# Working through nanobody substitutions against a heavy-metal-associated domain

The starting design is a nanobody modelled against a bacterial heavy-metal-associated domain-containing protein.

Target sequence: MKKNLLILILFFSSVFSQDSNLEVEKDQLVVEVSGMVCAMCAFGIQEGLSELSFLNEKAYKDDGINIDLDTQMIYIPIDLSKKIDEWEAIQIINDAGYDTVAIYTNFDGNKIEKKTIPKLVG

Starting nanobody: QVQLQESGGGLVQAGGSLRLSCAASGSIDSSYFMGWYRQAPGKQRELVAVIFRGDTIYADSVKGRFTISRDNAKNTVYLQMDSLRPEDTAVYYCNANKLTRDPERYWGQGTQVTVSS

The two are predicted to dock like this:
Amino acid sequence: MKKNLLILILFFSSVFSQDSNLEVEKDQLVVEVSGMVCAMCAFGIQEGLSELSFLNEKAYKDDGINIDLDTQMIYIPIDLSKKIDEWEAIQIINDAGYDTVAIYTNFDGNKIEKKTIPKLVG
Amino acid sequence: QVQLQESGGGLVQAGGSLRLSCAASGSIDSSYFMGWYRQAPGKQRELVAVIFRGDTIYADSVKGRFTISRDNAKNTVYLQMDSLRPEDTAVYYCNANKLTRDPERYWGQGTQVTVSS
Repeated sequence: MKKNLLILILFFSSVFSQDSNLEVEKDQLVVEVSGMVCAMCAFGIQEGLSELSFLNEKAYKDDGINIDLDTQMIYIPIDLSKKIDEWEAIQIINDAGYDTVAIYTNFDGNKIEKKTIPKLVG
Repeated sequence: QVQLQESGGGLVQAGGSLRLSCAASGSIDSSYFMGWYRQAPGKQRELVAVIFRGDTIYADSVKGRFTISRDNAKNTVYLQMDSLRPEDTAVYYCNANKLTRDPERYWGQGTQVTVSS
């Protein structure tokens, strides 16, 4: 199977990700969203994401899910020993009323991969 | 050094009330979400209530029974817990959380609340 590697860098859709110095840790799922300008709404998304099946529970308990309202980025600590279902995170964000623009990963630790998410996915 | 100190926990009969306090020291200001989480034996820590600049969110299980409030002059957050039930038994943790590019998250050591039936 290999639905795969072509998702990488095919797109340039980087409106809020003009900051190409984005750092993504291998145990991190980074999600770019749009319209996340309310601090309490961002907190609600954070708490919704705390129920992810692949969440790194120790990291979440210690540091939480980092949300940067200025860059519209959500930094989710993930447990690499579990199946990483990126669509689970997208669904939570969409259910909260926000669009997911892109997902960034670095599972091998050597290369940041970007998946651009079409609007109204779900 | 930022520290969060909880107080006000204890043993109470079902239907009773308790008021928890969390005194914050250091640089905790209005840019932080402050709130209460709880962890019952054998369960994961869960959100109870959070307050940010007057806005509040409550867990569904405590809506209408618990009230969070914040006194910025005393740098203290309170949780008024009314109509307590045995299932509210848990260690209650104060939390301060700053959602920024340089995030900060702090926890208190916890205060036990035990609701007897």

Numbering is sequential along each chain, not by an antibody scheme. The structures and changes in binding described here are computed, not measured.

The binder's F33 (CDR1), L47 (framework), and V50, F52 and I57 (CDR2) cover a hydrophobic helical patch formed by the target's A39, M40 and F43. Framework Y37 hydrogen-bonds to target E47, while framework R45 lies near the like-charged target K61. In CDR3, N97 hydrogen-bonds to target Q46 and L99 rests against target A42 and F43. Further along that loop, R101 forms salt bridges with target D68 and D70, P103 meets target N66, and R105 lies against target D63 and G64.

Every substitution is made in the binder, on the running best. A variant is carried forward only if its predicted binding improves.

## Variant 1

What does R101->E/P103->M do to the interaction with the target?

Prediction: It loosens the interaction. No reliable bound arrangement emerges. Glutamate replaces the partner of target D68 and D70 with a like charge, a plausible cost, but methionine also removes the rigid proline beside target N66.

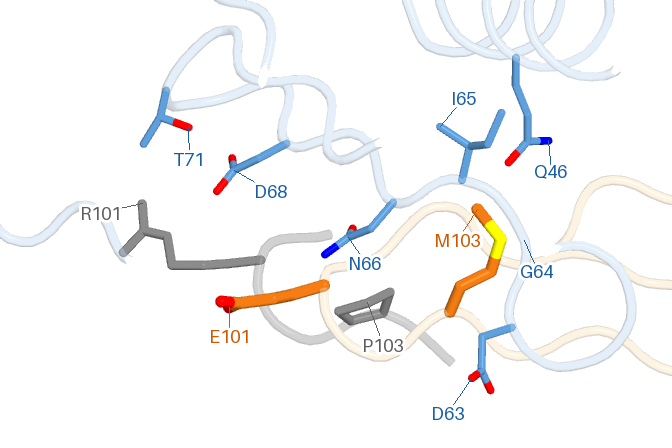
R101->E/P103->M near target N66 and D68, with old side chains gray, new ones orange and target residues blue. In every panel, a dashed line is a polar contact in that particular model; a bond that most other predictions lack is treated as absent in the text.

## Variant 2

Does D55->V/R105->K strengthen binding to the target?

Prediction: No, binding gets weaker. In CDR2, D55 only grazes target M40, whereas R105 lies along target D63 and G64. Lysine keeps the charge but lacks arginine's broad, flat tip. The variant's placement is uncertain, so neither substitution can be singled out.

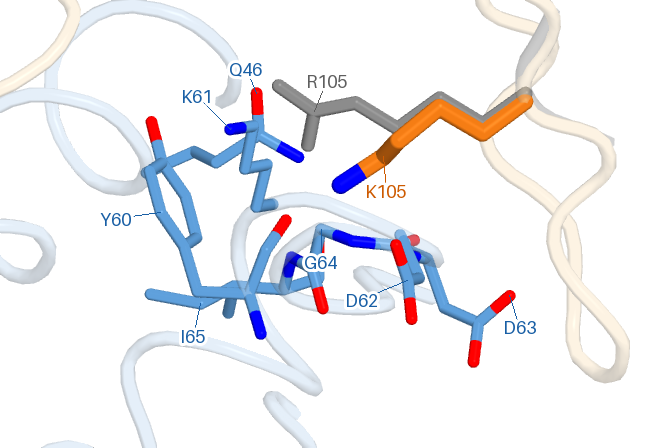
R105->K near target D63 and G64, with the variant superimposed on the earlier design's pose.

## Variant 3

Is the N97->Q/L99->I/P103->N variant a weaker or stronger partner for the target?

Prediction: Much stronger, it appears, and it becomes the running best. Q97 keeps the hydrogen bond to target Q46. I99 still meets target F43 and now reaches Q46 and I67. Unlike proline, N103 can donate hydrogen bonds, and it bonds to target N66 and the backbone of D63 and I65.

The binder's T100 and R101 also pair backbone to backbone with target I67, and R105 bonds to the backbone of target Y60. CDR3 seems to settle along the target's strand, though the credit belongs to the substitutions as a group.

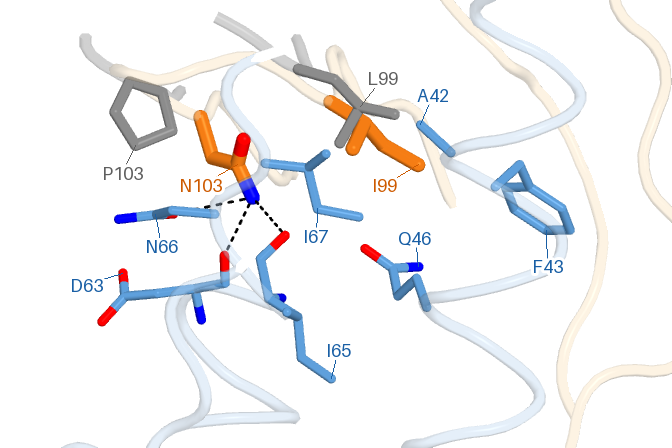
L99->I/P103->N among target F43, Q46, D63, I65, N66 and I67.

## Variant 4

Does the F33->M variant bind the target more tightly than the running best?

Prediction: No; binding is far weaker. Methionine touches the same target residues, A39, M40 and F43, and binder V50 gains contact with M40, but binder Y37 loses its hydrogen bond to target E47. A flexible chain may support this face less well than a rigid ring.

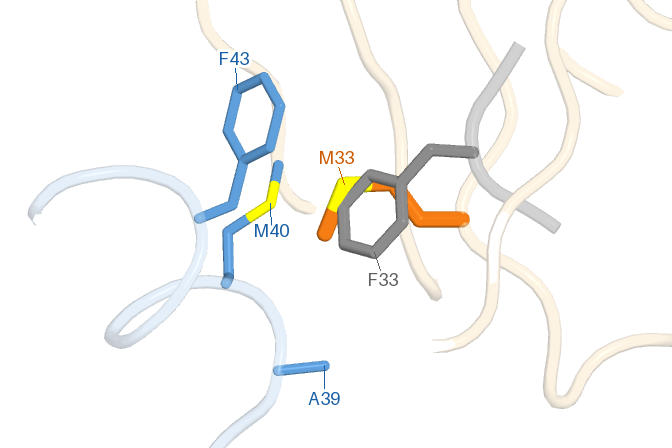
F33->M beside target A39, M40 and F43.

## Variant 5

What does F52->L/R53->E do to the interaction?

Prediction: It tightens the interaction, and both substitutions are kept. The smaller L52 only brushes target A39 and M40, where phenylalanine sat firmly, and position 53 has no lasting target contact with either charge. Binder N103 gains a backbone hydrogen bond to target N66, but the local contacts do not explain the improvement.

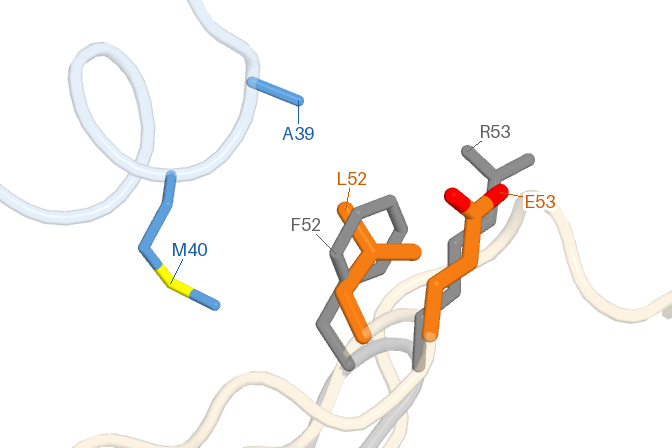
F52->L/R53->E shown with target A39 and M40.

## Variant 6

Does D102->F strengthen binding?

Prediction: Yes, it strengthens binding, and F102 joins the running best. This CDR3 position hardly meets target N66 before or after, and binder N103 loses a hydrogen bond to N66 while keeping the backbone one. Removing a negative charge near an acidic surface might help, but the contacts leave the gain unexplained.

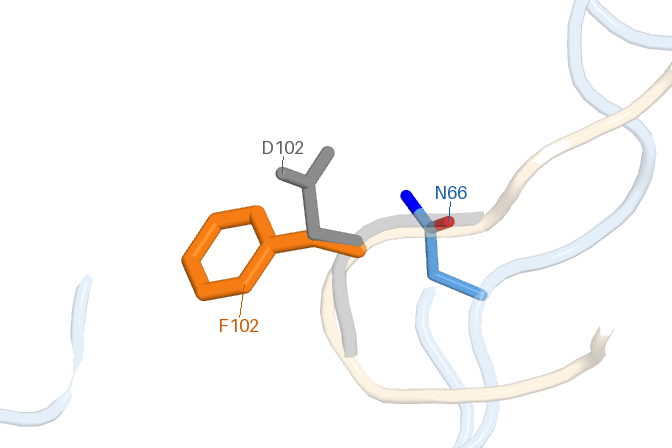
D102->F beside target N66.

## Variant 7

Is the F33->M/I99->V variant a weaker or stronger partner?

Prediction: Much weaker, it appears. M33 loses target A39, and the shorter V99 touches A39 instead of A42, F43, Q46 and I67. Binder R105 gains a bond to target Q46 but loses one to the Y60 backbone, and binder Y37 again releases target E47. Since F33->M is costly alone, valine's share is unclear.

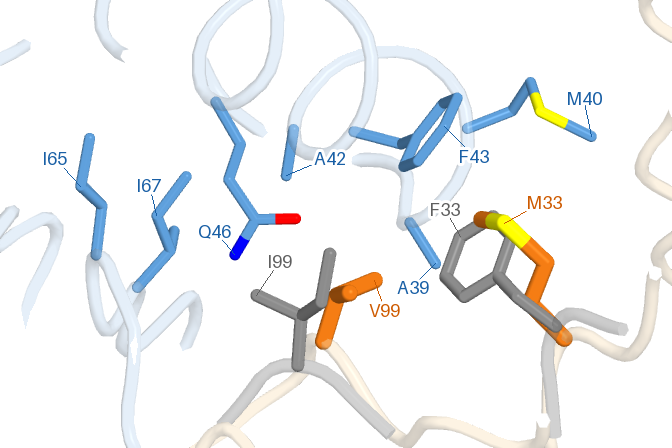
F33->M/I99->V among target A39, M40, A42, F43, Q46 and I67.

## Variant 8

Does the R101->Y/N103->R/R105->G variant bind more tightly than the running best?

Prediction: No; binding is far weaker, and the model finds no dependable docking. In the running best, R101 hydrogen-bonds to target Y75, N103 holds the target backbone, and R105 bonds to target Y60 while lying along D62, D63 and G64. Replacing them together probably strips CDR3 of its polar anchors.

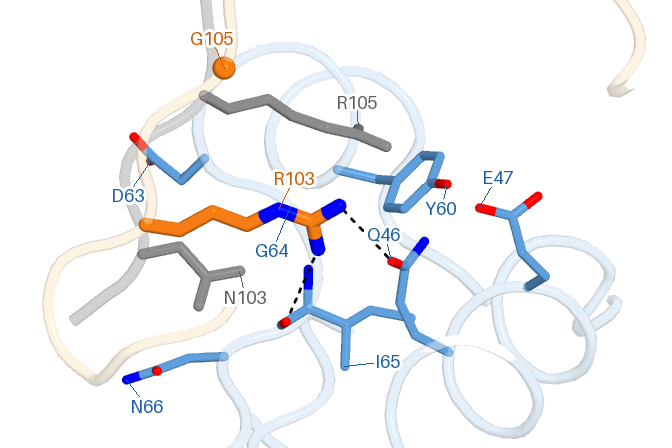
N103->R/R105->G near target Y60, D63, G64, I65 and N66.

## Variant 9

What does N103->R alone do to the interaction?

Prediction: It loosens the interaction greatly. Arginine forms salt bridges with target D62 and D63 and keeps the bond to the I65 backbone, but gives up N66 and the D63 backbone. Binder R105 also loses its bond to the target's Y60 backbone. Exposed charge pairs apparently cannot replace the close fit of a short amide.

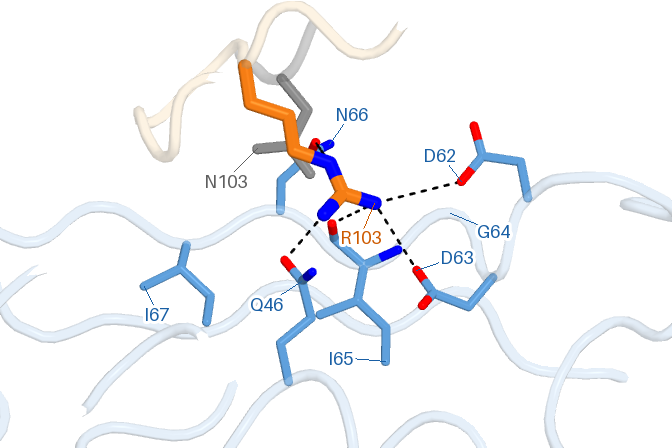
N103->R among target D62, D63, I65 and N66.

## Variant 10

Does I57->A/N103->R strengthen binding?

Prediction: No, binding gets much weaker. Alanine removes most of the CDR2 side chain that covers target M40 and F43, and no trustworthy complex results. Because N103->R is already damaging alone, this says little about position 57.

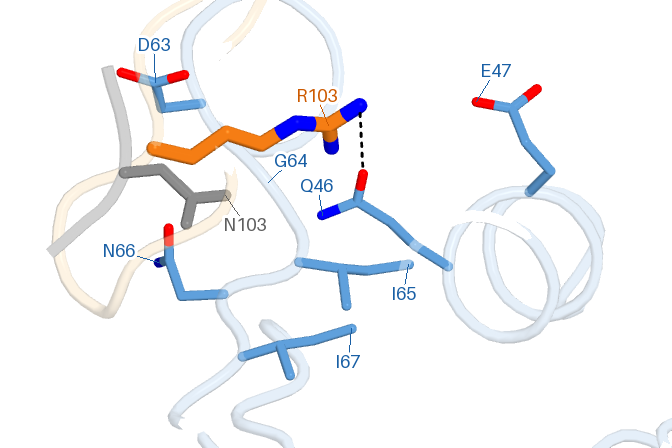
N103->R near target D63, I65, N66 and I67.

## Variant 11

Is the F33->W/I57->V/R101->Q variant a weaker or stronger partner?

Prediction: Much weaker, it appears, with no well-defined binding position. Over target M40 and F43, one side chain grows and another shrinks, while glutamine removes the positive charge beside target D68 and Y75. Any of these could contribute.

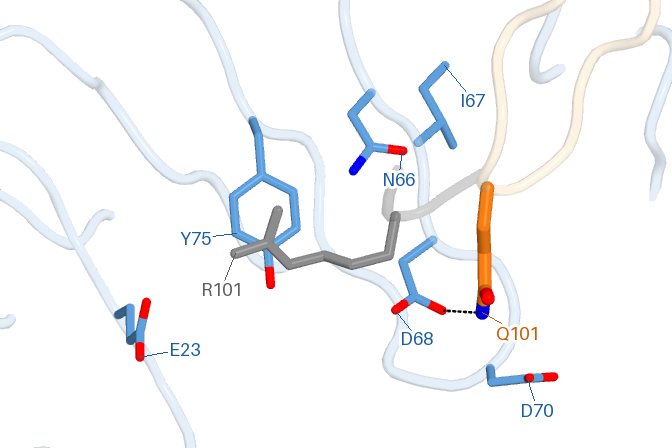
R101->Q near target D68, D70 and Y75.

## Variant 12

Does the T100->L/R101->N/N103->Q variant bind more tightly than the running best?

Prediction: No; binding is far weaker. L100 gains hydrophobic contact with target A39, I67 and L69, but the backbone pairing with I67 moves from position 100 to I99 and N101. N101 no longer reaches target D68 or Y75, and the longer Q103 touches target D63, I65 and N66 without hydrogen-bonding. The loop seems to slip along the strand.

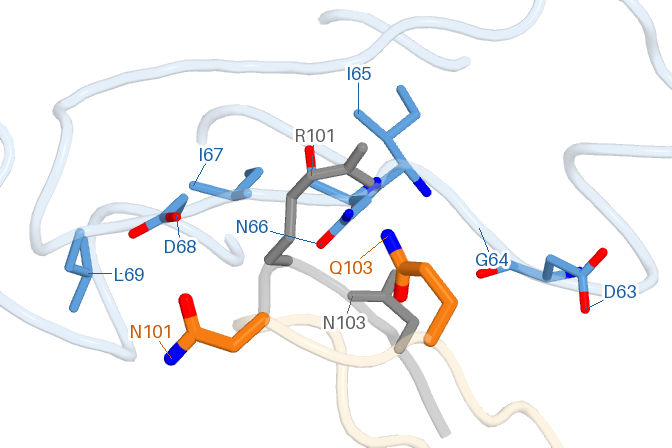
R101->N/N103->Q along target D63, I65, N66, I67 and D68.

## Variant 13

What does I99->L do to the interaction?

Prediction: It loosens the interaction greatly. Returning to leucine keeps contact with target A42 and F43 but loses Q46 and I67, although binder Q97 now touches F43. The side chains are isomers, so shape is the likely cause: isoleucine's branch near the backbone appears to fit between the target's helix and strand.

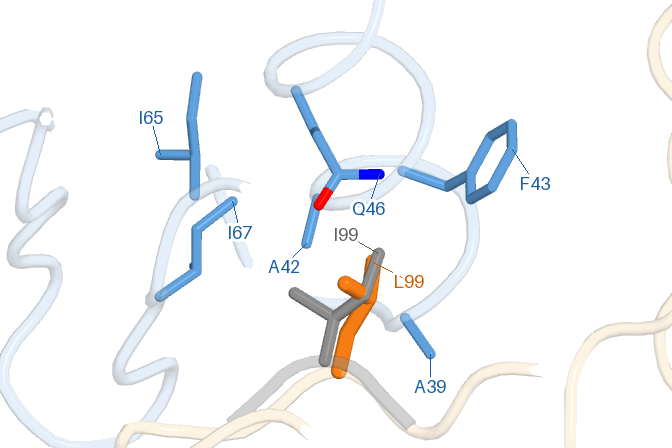
I99->L among target A42, F43, Q46 and I67.

## Variant 14

Does D55->T/N103->A strengthen binding?

Prediction: No, binding gets weaker. T55 sits more closely against target M40 than aspartate does. A103 keeps its contact and backbone bond with target N66, but has no amide to bond to the D63 and I65 backbone. That loss is the likelier cause, though it is not isolated.

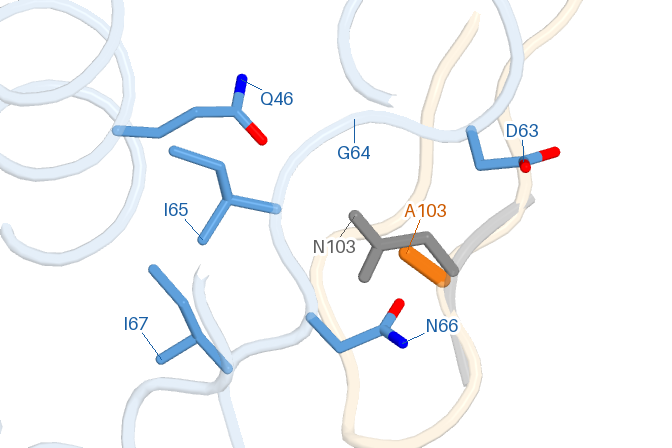
N103->A near target D63, I65 and N66.

## Variant 15

Is the R101->M variant a weaker or stronger partner?

Prediction: Weaker, it appears. Methionine still lies against target D68 and Y75, and its backbone bonds to I67. It lacks arginine's hydrogen bond to Y75 and its positive charge beside D68, suggesting that length alone is not enough here.

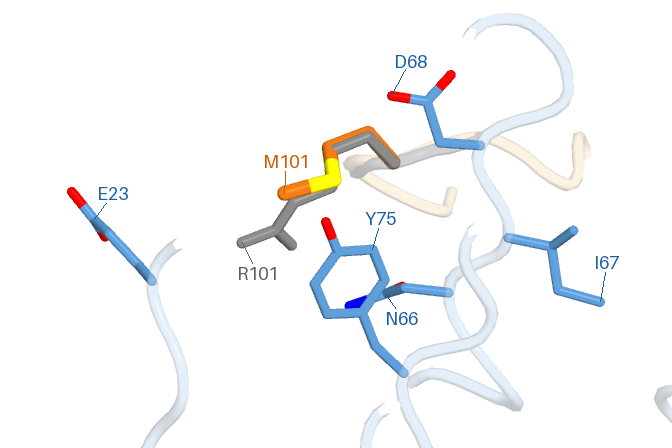
R101->M beside target I67, D68 and Y75.

## Variant 16

Does the L52->Y/T100->V variant bind more tightly than the running best?

Prediction: No; binding is far weaker. Y52 presses against target A39, while V100 only skims target I67 and L69 and loses the backbone pairing. Binder N103 and R105 also lose bonds to target N66 and Y60. Either the added ring or the missing threonine hydroxyl could unsettle CDR3.

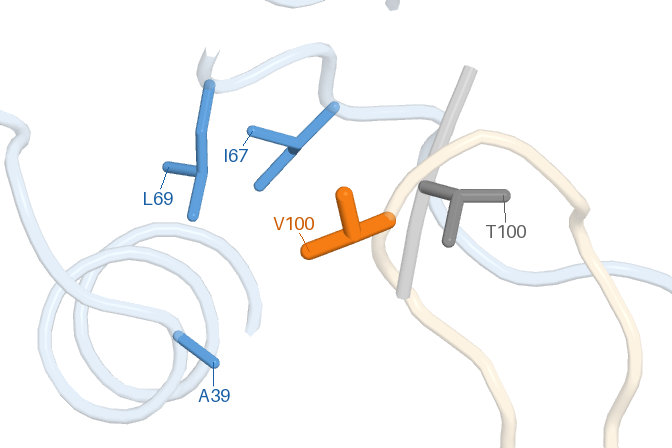
T100->V near target A39, I67 and L69.

## Variant 17

What does L52->F/R101->L/F102->L do to the interaction?

Prediction: It loosens the interaction greatly. F52 regains firm contact with target A39, and L102, like phenylalanine, scarcely meets target N66. L101 bonds to target I67 through its backbone but loses D68 and Y75. That fits the methionine result, although positions 52 and 102 may share the cost.

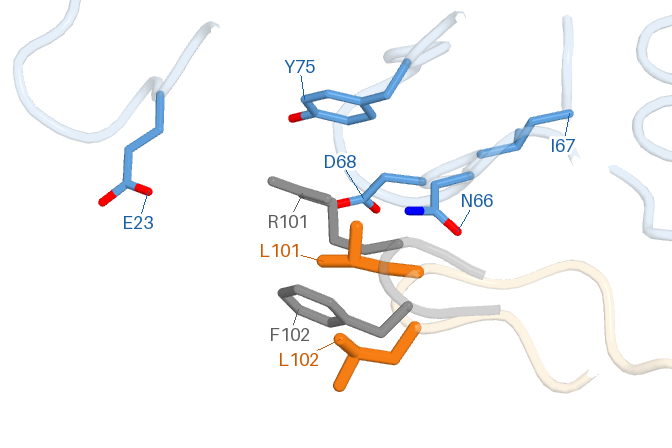
R101->L/F102->L near target N66, I67, D68 and Y75.

## Variant 18

Does F33->A/D55->Y/T100->L strengthen binding?

Prediction: No, binding gets much weaker, and the model cannot place the binder with confidence. Alanine removes the ring covering target A39, M40 and F43, while bulkier residues arrive near target M40 and I67. The missing ring is a plausible cause, but the effects cannot be separated.

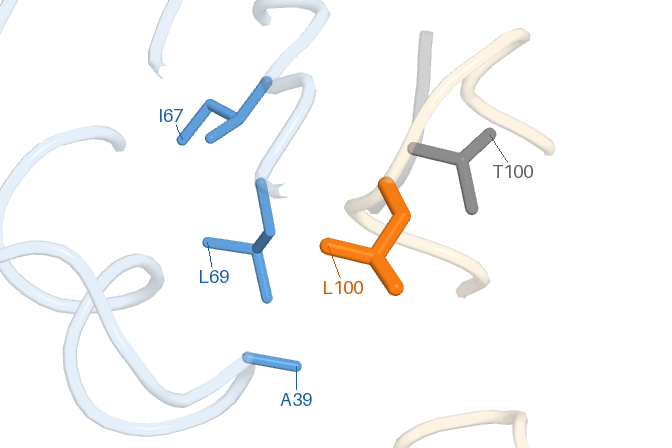
T100->L near target A39, I67 and L69.

## Variant 19

Is the F33->W variant a weaker or stronger partner?

Prediction: Weaker, it appears, though the loss is smaller than with methionine. Tryptophan keeps contact with target A39, M40 and F43, and binder D55 moves against M40. The contacts alone do not explain the decline; the patch may prefer an aromatic ring of phenylalanine's size.

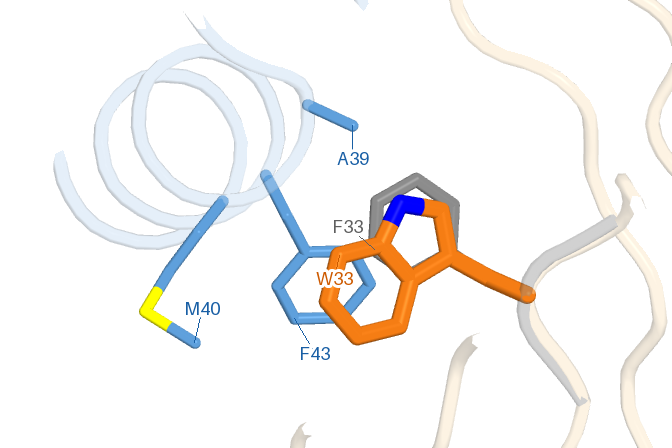
F33->W beside target A39, M40 and F43.

## What this target wants from a binder

The best design overall is variant 6, which carries F52->L/R53->E/N97->Q/L99->I/D102->F/P103->N. Its interface is modelled with confidence, and it is predicted to bind far better than the start.

Final nanobody: QVQLQESGGGLVQAGGSLRLSCAASGSIDSSYFMGWYRQAPGKQRELVAVILEGDTIYADSVKGRFTISRDNAKNTVYLQMDSLRPEDTAVYYCNAQKITRFNERYWGQGTQVTVSS

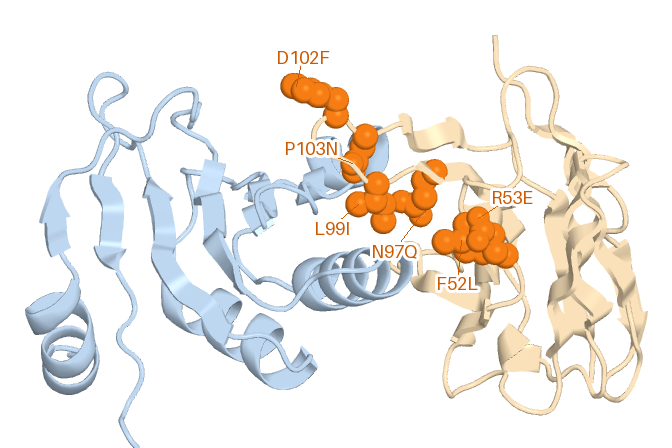
The whole final complex, with the target pale blue, the binder pale orange and side chains that differ from the start as orange spheres.

The predictions favor hydrophobic cover for the target's A39, M40 and F43, with phenylalanine at binder position 33, supported by L47, V50 and I57. At position 99 they favor isoleucine, which spans the helix and target I67. Binder Q97 and Y37 add hydrogen bonds to target Q46 and E47.

Along the target's strand and the residues leading into it, the predictions favor precise polar contacts from CDR3. T100 pairs its backbone with target I67, R101 reaches target D68 and Y75, and the short amide of N103 holds the target backbone at D63 and I65. R105 bonds to target Y60, and framework W107 to the backbone of target K61. L52, E53 and F102 accompany predicted gains despite little direct contact.

The clearest things to avoid, each predicted to weaken binding on its own, are methionine or tryptophan at 33, leucine at 99, methionine at 101 and arginine at 103. Hydrophobic replacements at 100 also fare poorly, though only in combinations. In these models, a new salt bridge or extra hydrophobic contact does not make up for disturbing the hydrogen bonds between CDR3 and the target's backbone.